Client: A tryptophan near the target's C-terminus stands out in this largely helical site. The target is a hemerythrin-like domain-containing protein from Endozoicomonas montiporae, and the binder is a 70-residue minibinder.

Target sequence: MDNALYIVWDEDEATGIPVIDEQYRSMVSMINTLYYFIGQDRGDEFLKPVMKMVEQFALLHFATQEEMMLQTGYEQLDEHRKMHQTLLENARQILYEQATPEGAIRALRFLSQWWRKHMNGEDKKFVEHCRKHGEFINAWNAV

Starting binder: MDLAEVFERLEELLEEFEERRENGDDDDGEFEDILLDDMDDFMRQVRRLLKHLERAKRRYRRGRGRRRRQ

Modelled complex:
Amino acid sequence: MDNALYIVWDEDEATGIPVIDEQYRSMVSMINTLYYFIGQDRGDEFLKPVMKMVEQFALLHFATQEEMMLQTGYEQLDEHRKMHQTLLENARQILYEQATPEGAIRALRFLSQWWRKHMNGEDKKFVEHCRKHGEFINAWNAV
Amino acid sequence: MDLAEVFERLEELLEEFEERRENGDDDDGEFEDILLDDMDDFMRQVRRLLKHLERAKRRYRRGRGRRRRQ
């Protein structure tokens, strides 16, 4: 089966929290951009620009989720922070090393694996917690 | 974690990619077009989130009503 995208965003996987879903779509877009240029034999050229975006976006995502977790008393905040730090450490290592075509493929696999584990595991638990705090989450959505 | 620093670094990346787009000899400009469109949407998300987080922090601090220094 021919697939033009590495990760296909499925609306059934949306959390229903607009701020989080928007951030998820942005991460998927960056991963698919790297995949596209790997397919063009330009993965080494675009690995570091994409990873710079991924690092900054990850910090934004961390700040969003961790603040929500603090304000709602989510008990697994520290565990979630560790998952976020793993992404940051790996992204920074990739940025430190020389960009190669093989390195771009490894980065793509790392990002995809991290993304799937984060979204389908720990974030689903957090989303269920947020449903029990609907008034708070609505205030976040109202800006 | 400093969201203002994140924003500044994203602006620097945006300017770098705009310069590449304007100065490129490559007539397809494909990388720059894809990434610049994503960055415009992303920068709007960052600006909006920064405003929301600052408002949320002010609400929390007003509830405590304290100054720590001076």
């Amino acid at each position: 089966m021919d697939n033009a995208l590495y990760i296909v965003w499925d609306e059934d996987e949306a959390t229903g929290i607009p701020v989080i879903d928007e951030q998820y779509r942005s991460m998927v877009s960056m991963i698919n951009t790297l995949y596209y240029f790997i397919g063009q034999d330009r993965g080494d050229e675009f690995l570091k620009p994409v990873m710079k975006m991924v690092e900054q976006f990850a910090l934004l995502h961390f700040a969003t989720q961790e603040e929500m977790m603090l304000q709602t008393g989510y008990e697994q905040l520290d565990e979630h922070r560790k998952m976020h730090q793993t992404l940051l450490e790996n992204a920074r290592q990739i940025l430190y090393e020389q960009a190669t075509p093989e390195g771009a493929i490894r980065a793509l696999r790392f990002l995809s694996q991290w993304w799937r584990k984060h979204m389908n595991g720990e974030d689903k638990k957090f989303v269920e917690h947020c449903r029990k705090h609907g008034e708070f989450i609505n205030a976040w959505n109202a800006v | 974690m400093d969201l203002a620093e994140v924003f500044e670094r994203l602006e620097e990346l945006l300017e770098e990619f705009e310069e590449r787009r304007e100065n490129g000899d490559d007539d397809d400009g494909e990388f720059e077009d894809i990434l610049l469109d994503d960055m415009d949407d992303f920068m709007r998300q960052v600006r909006r989130l920064l405003k929301h987080l600052e408002r949320a922090k002010r609400r929390y601090r007003r509830g405590r009503g304290r100054r720590r220094r001076q």

Consultant: That is W140, which meets the binder's second helix. Every structure and binding verdict here is predicted, and none is measured. Changes are always to the binder, the residues they touch are the target's, and the parent is the best design so far.

Client: Take R9M/I34K/F42R/R55Q. In helix 1, R9 touches Q56; in helix 2, I34 meets F37, F42 covers F57 and L60, and R55 grazes V143. What is the net effect on binding?

Consultant: A predicted loss, with no reliable pose. Putting charges against the target's hydrophobic F37 and F57 is a plausible cause.

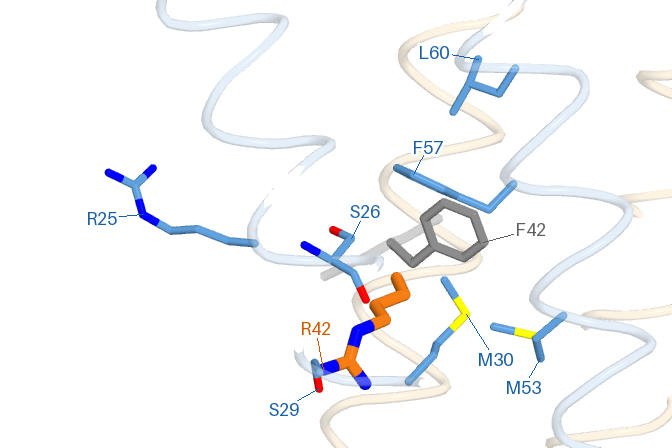
F42R near target M53, F57 and L60, with old side chains gray, new ones orange and target residues blue. These views use one predicted model apiece and draw its polar contacts as dashes; the text counts only contacts that most of the models share.

Client: Is F17A/F42L tighter or looser? Helix 1's F17 rests on P49, and F42 on F57 and L60.

Consultant: Looser, by prediction, and the complex is uncertain. Both aromatic rings go at once, so either could matter.

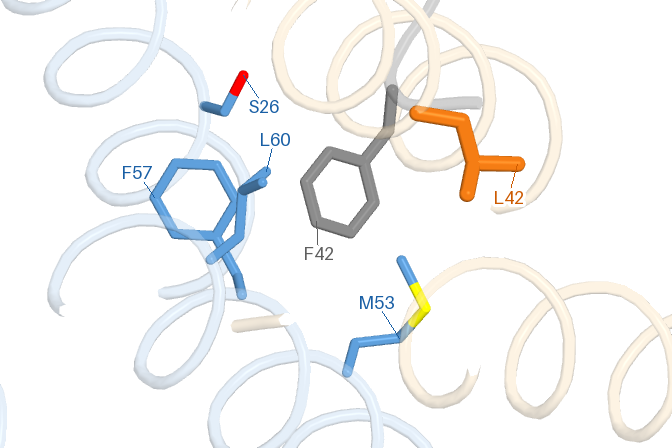
F42L beside target M53, F57 and L60.

Client: Does L13D/R20L/L53N push affinity up or down? L13 lies against K52 and M53, R20 brushes P49, and helix 2's L53 meets E67 and W140.

Consultant: Predicted affinity goes down, with no dependable placement. Two contacting leucines become polar, probably sacrificing hydrophobic packing.

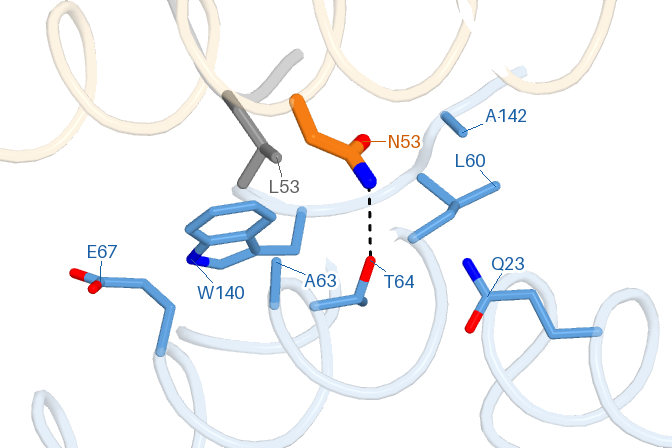
L53N near target E67 and W140.

Client: What does L3F/V6A/L10E/L53M do overall? L3 touches L60 and A63, V6 touches Q56 and L59, L10 meets Q56, and L53 meets E67 and W140.

Consultant: A computed loss, again without a convincing pose. Reshaping much of helix 1's contact face may be responsible.

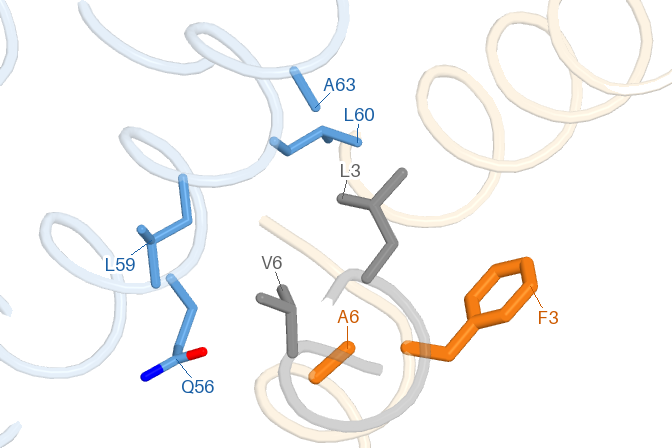
L3F and V6A with target Q56, L59, L60 and A63.

Client: How does M39L/R55Q/R68F compare? Helix 2's M39 contacts M53, R55 skims V143, and R68, in the tail, has no lasting partner.

Consultant: It is predicted to be far tighter and becomes the parent. L39 keeps M53, while Q55 and F68 make no stable contact. Binder F17 gains M53, and F31 gains Y36 and Q40. The less flexible leucine might settle the interface, but the contacts don't single out a cause.

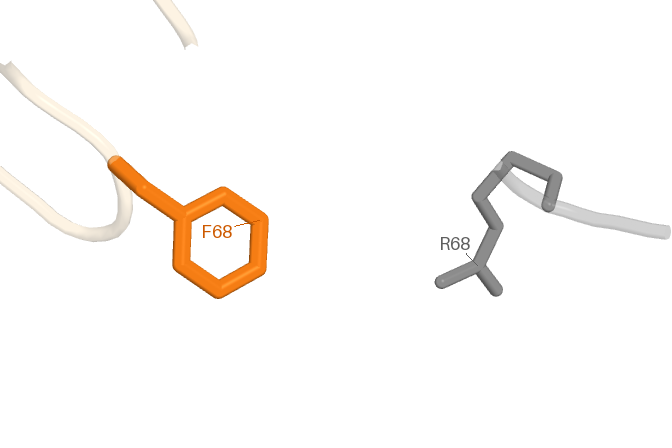
R68F, with no target residue near enough to draw.

Client: Which way does L3F/E30W/F31R move affinity? L3 touches L60 and A63. In helix 2, E30 hydrogen-bonds to Y36, and F31 nestles among Y36, F37, Q40, R42 and F46.

Consultant: Far down in the prediction, with no credible pose. Arginine seems ill-suited to an aromatic cluster bordered by the target's R42, though the other changes may contribute.

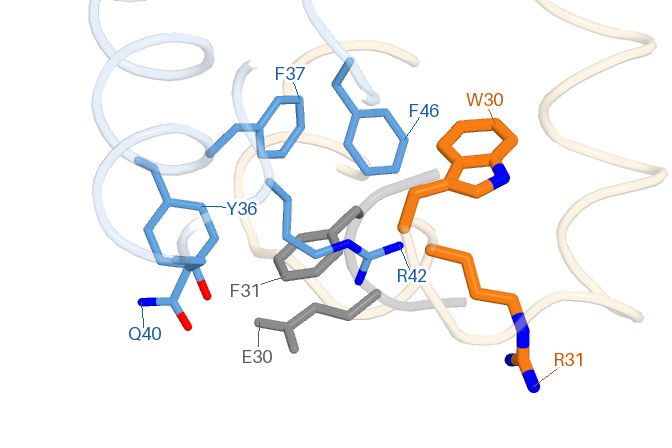
F31R and E30W by target Y36, F37, R42 and F46.

Client: And the net effect of L3M/D28T/F42I/K51R? L3 sits on L60 and A63, and F42 on Q56, F57 and L60. Helix 2's D28 and K51 lack steady partners.

Consultant: A large predicted gain, so all are carried forward. M3 additionally reaches L59, I42 lies against M30, M53 and F57, and binder D38 picks up M30. T28 and R51 make no regular contact. Better hydrophobic fit at 3 and 42 is likely, although neither is isolated.

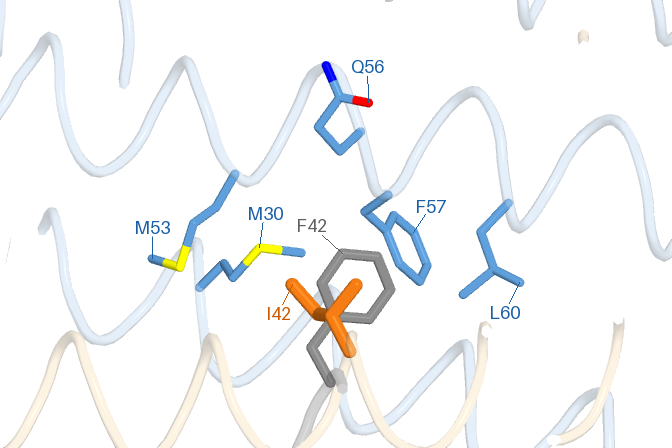
F42I amid target M30, M53 and F57.

Client: Is M3T/E32D/Q55L a tighter or looser binder? M3 spans L59, L60 and A63, while helix 2's E32 touches F46 and Q55 grazes V143.

Consultant: Modelled as looser. D32 keeps F46 and L55 settles against V143, but T3 retains only L60. Threonine is probably too short and polar for that patch.

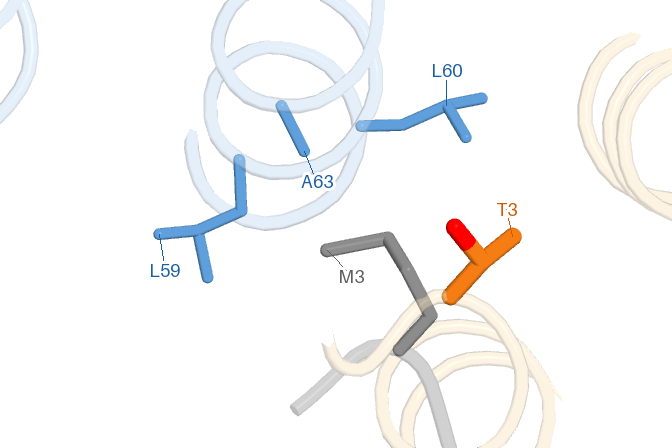
M3T beside target L59, L60 and A63.

Client: Up or down for M3E/R9K/F31L/I34L? M3 covers that same patch, R9 meets Q56, F31 occupies the aromatic cluster, and I34 touches T33, Y36 and F37.

Consultant: Sharply down, as computed, and the binder shifts. K9 keeps Q56, but E3 and L34 lose their hold and L31 retains only Y36. Weakening both hydrophobic patches together probably explains it.

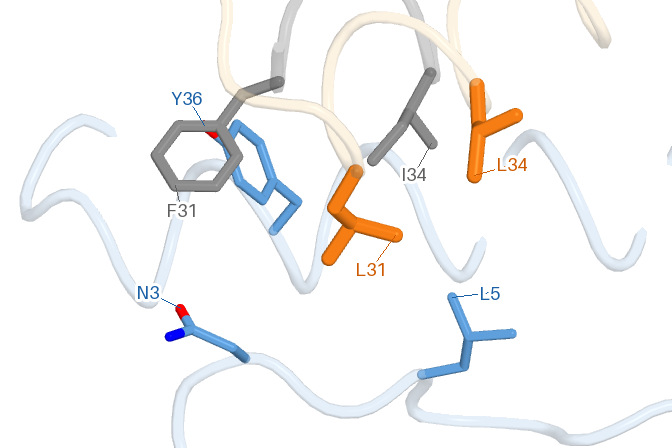
F31L and I34L with target N3, L5 and Y36.

Client: What comes of E32Y/D38N? E32 touches F46. Midway along helix 2, D38 hydrogen-bonds to S29 and T33 and leans on M30 and M53.

Consultant: A predicted gain in binding, making this the parent. Y32 and N38 keep the same partners, and binder I34 loses F37, so the contacts don't explain it. Perhaps neutral side chains sit more comfortably than carboxylates beside phenylalanine and methionine.

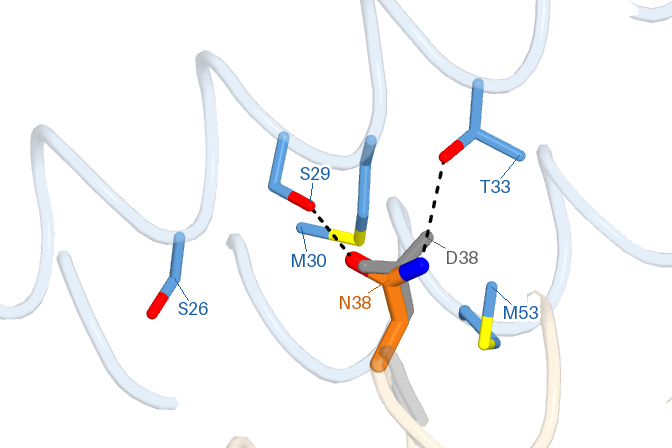
D38N with target S29, M30, T33 and M53.

Client: Is R48Q/H52M tighter or looser? Further along helix 2, R48 forms a salt bridge with E22 and touches V143; H52 hydrogen-bonds to W140 and contacts V143.

Consultant: Neither; predicted affinity about matches the parent, which stays. Q48 hydrogen-bonds to V143's backbone, and M52 lies against A139, W140 and V143. The new contacts may offset those lost.

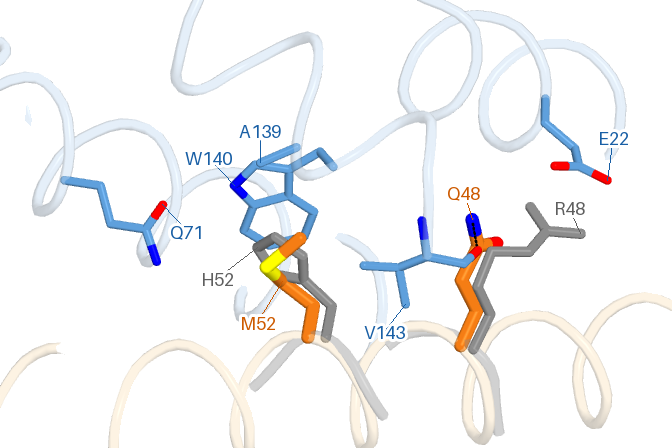
H52M and R48Q near target E22, W140 and V143.

Client: Where does L35I/R48Q/A56V send affinity? In helix 2, L35 contacts F37, F46 and M53, R48 pairs with E22, and A56 brushes Q71.

Consultant: In neither direction, the prediction suggests. I35 preserves leucine's partners, Q48 only skims E22 and V143, and V56 grazes E67 and Q71. The R48 salt bridge appears dispensable.

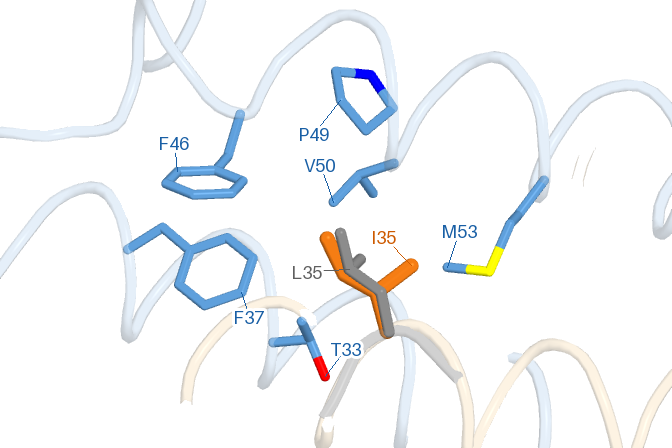
L35I among target F37, F46 and M53.

Client: What is the net result of T28V/L35E/R48L? T28 now hydrogen-bonds to the target's R42, L35 sits on F37, F46 and M53, and R48 pairs with E22.

Consultant: A loss in predicted binding. V28 moves to F46 and L48 to W140 and N141. E35 hydrogen-bonds to T33 and keeps M53 but leaves both phenylalanines, while binder F31 loses Y36, Q40 and R42. Since isoleucine was tolerated, I suspect the charge at 35.

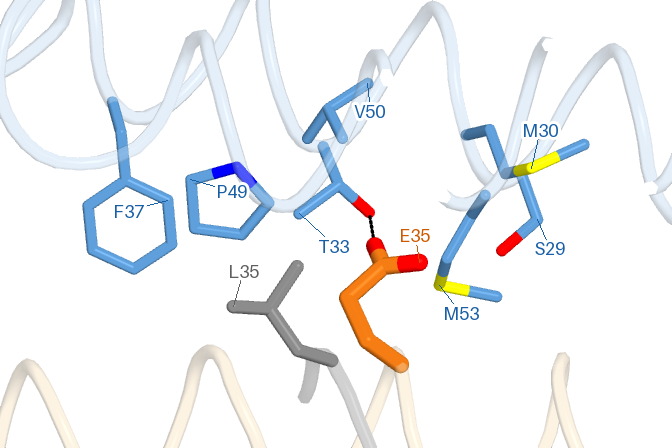
L35E near target T33, F37, F46 and M53.

Client: Tighter or looser with L10Y/L13V/E16I? Along helix 1, L10 meets Q56, L13 touches K52 and M53, and E16 forms a salt bridge with K52.

Consultant: Much looser, by prediction. Y10 keeps Q56, V13 trades M53 for Q56, and I16 loses the bridge. Binder M3 and V6 both leave L59, suggesting the helix no longer seats properly.

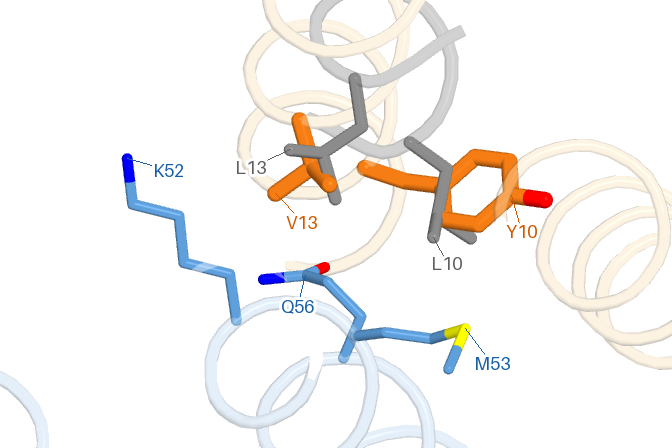
L13V and L10Y with target K52, M53 and Q56.

Client: Does L10K/F17L/I42V raise or lower affinity? L10 touches Q56, F17 covers P49 and M53, and I42 meets M30 and F57.

Consultant: The predicted drop is large, with no trustworthy pose. Smaller side chains at 17 and 42 may leave gaps, and K10 brings a charge, but their effects can't be separated.

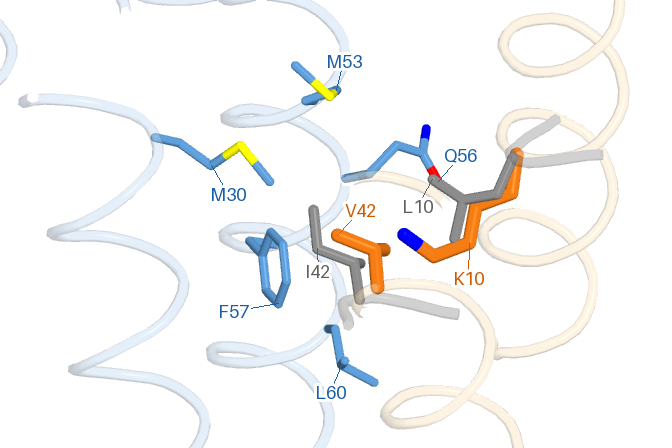
I42V and L10K near target M30, Q56 and F57.

Client: What is the overall effect of R9N/Q45R/R48K/L49F? R9 meets Q56. In helix 2, Q45 touches E22 and hydrogen-bonds to S26, R48 bridges to E22, and L49 contacts L60 and W140.

Consultant: No net effect is predicted. N9 hydrogen-bonds to Q56, R45 and K48 both pair with E22, and F49 adds A63 and T64. These positions seem accommodating, and extra contacts need not help.

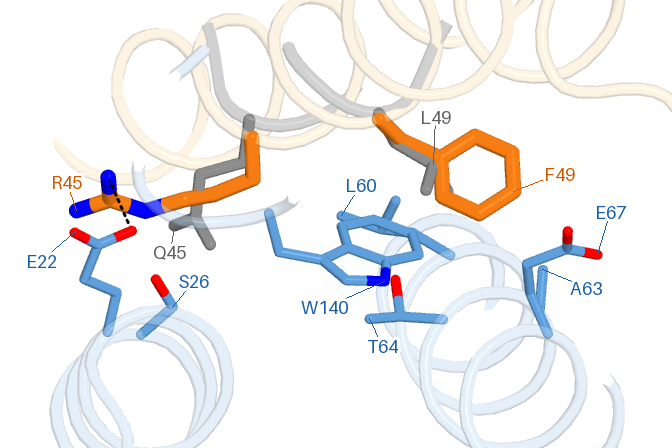
L49F and Q45R with target E22, L60, T64 and W140.

Client: How does F17Y/H52M compare with the parent? F17 rests on P49 and M53, and H52 on W140 and V143, hydrogen-bonding to the tryptophan.

Consultant: Expected affinity is about equal. Y17 keeps its partners and adds a hydrogen bond to P49's backbone; M52 keeps the packing without the hydrogen bond. Retaining the ring at 17 and bulk at 52 apparently suffices.

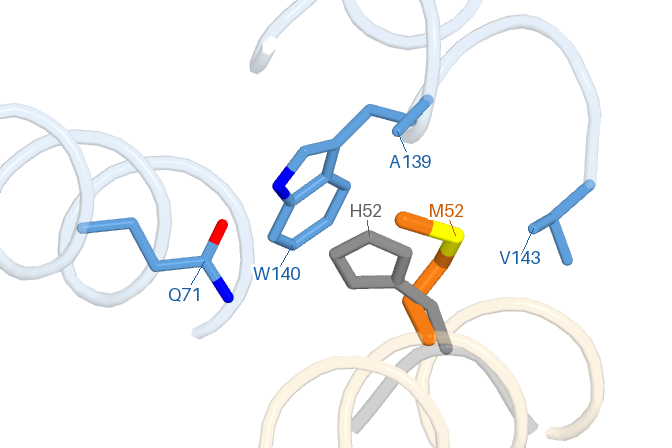
H52M beside target W140 and V143.

Client: Would R9Y/Q45E/R48L/L49M push affinity up or down? R9 touches Q56, Q45 meets E22 and S26, R48 pairs with E22, and L49 contacts L60 and W140.

Consultant: Neither way, as modelled. Y9 keeps Q56, E45 touches Q23 and sits near the like-charged E22, L48 skims V143, and M49 adds A63 and T64. Charge around E22 seems to matter little, unless M49 compensates.

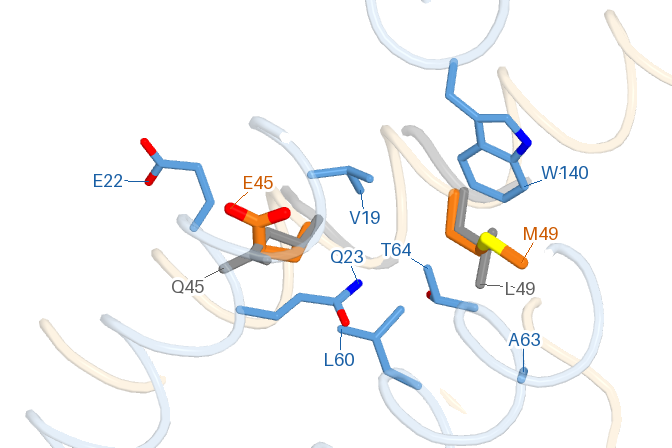
L49M and Q45E near target E22, Q23, L60 and W140.

Client: Which design comes out best?

Consultant: The one that gained E32Y/D38N, also carrying L3M/D28T/M39L/F42I/K51R/R55Q/R68F. It is predicted to bind far better than the start, with a confidently modelled interface.

Final binder: MDMAEVFERLEELLEEFEERRENGDDDTGEFYDILLDNLDDIMRQVRRLLRHLEQAKRRYRRGRGRRFRQ

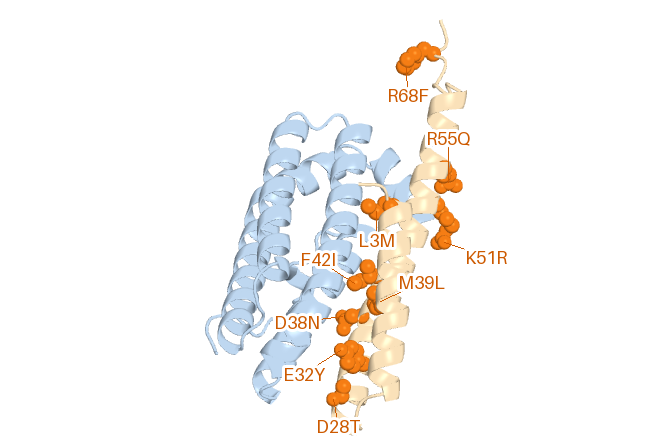
The whole final complex, with the target pale blue, the binder pale orange and side chains that differ from the start as orange spheres.

Client: So what does this target want?

Consultant: The predictions favor well-fitted hydrophobic side chains, though grouped changes make individual assignments tentative. On binder helix 2, that means phenylalanine at 31 for the target's Y36, F37 and F46, leucine or isoleucine at 35, leucine at 39 against M53, and isoleucine at 42 against M30 and F57. Neutral Y32 and N38 are favored as a pair.

On helix 1, they favor methionine at 3 over the target's L59, L60 and A63, leucines at 10 and 13, glutamate at 16 facing K52, and an aromatic ring at 17 over P49 and M53. Binder positions 9, 45 and 48 tolerate varied chemistry, while 49 and 52 accept other sizeable side chains beside W140.

The predictions disfavor charges at 3, 10, 13, 31, 35 and 42, and smaller side chains at 3, 13, 17 and 31. Hydrophobicity alone is no guarantee, since mutants with leucine or valine at 42, or phenylalanine at 3, all fare worse.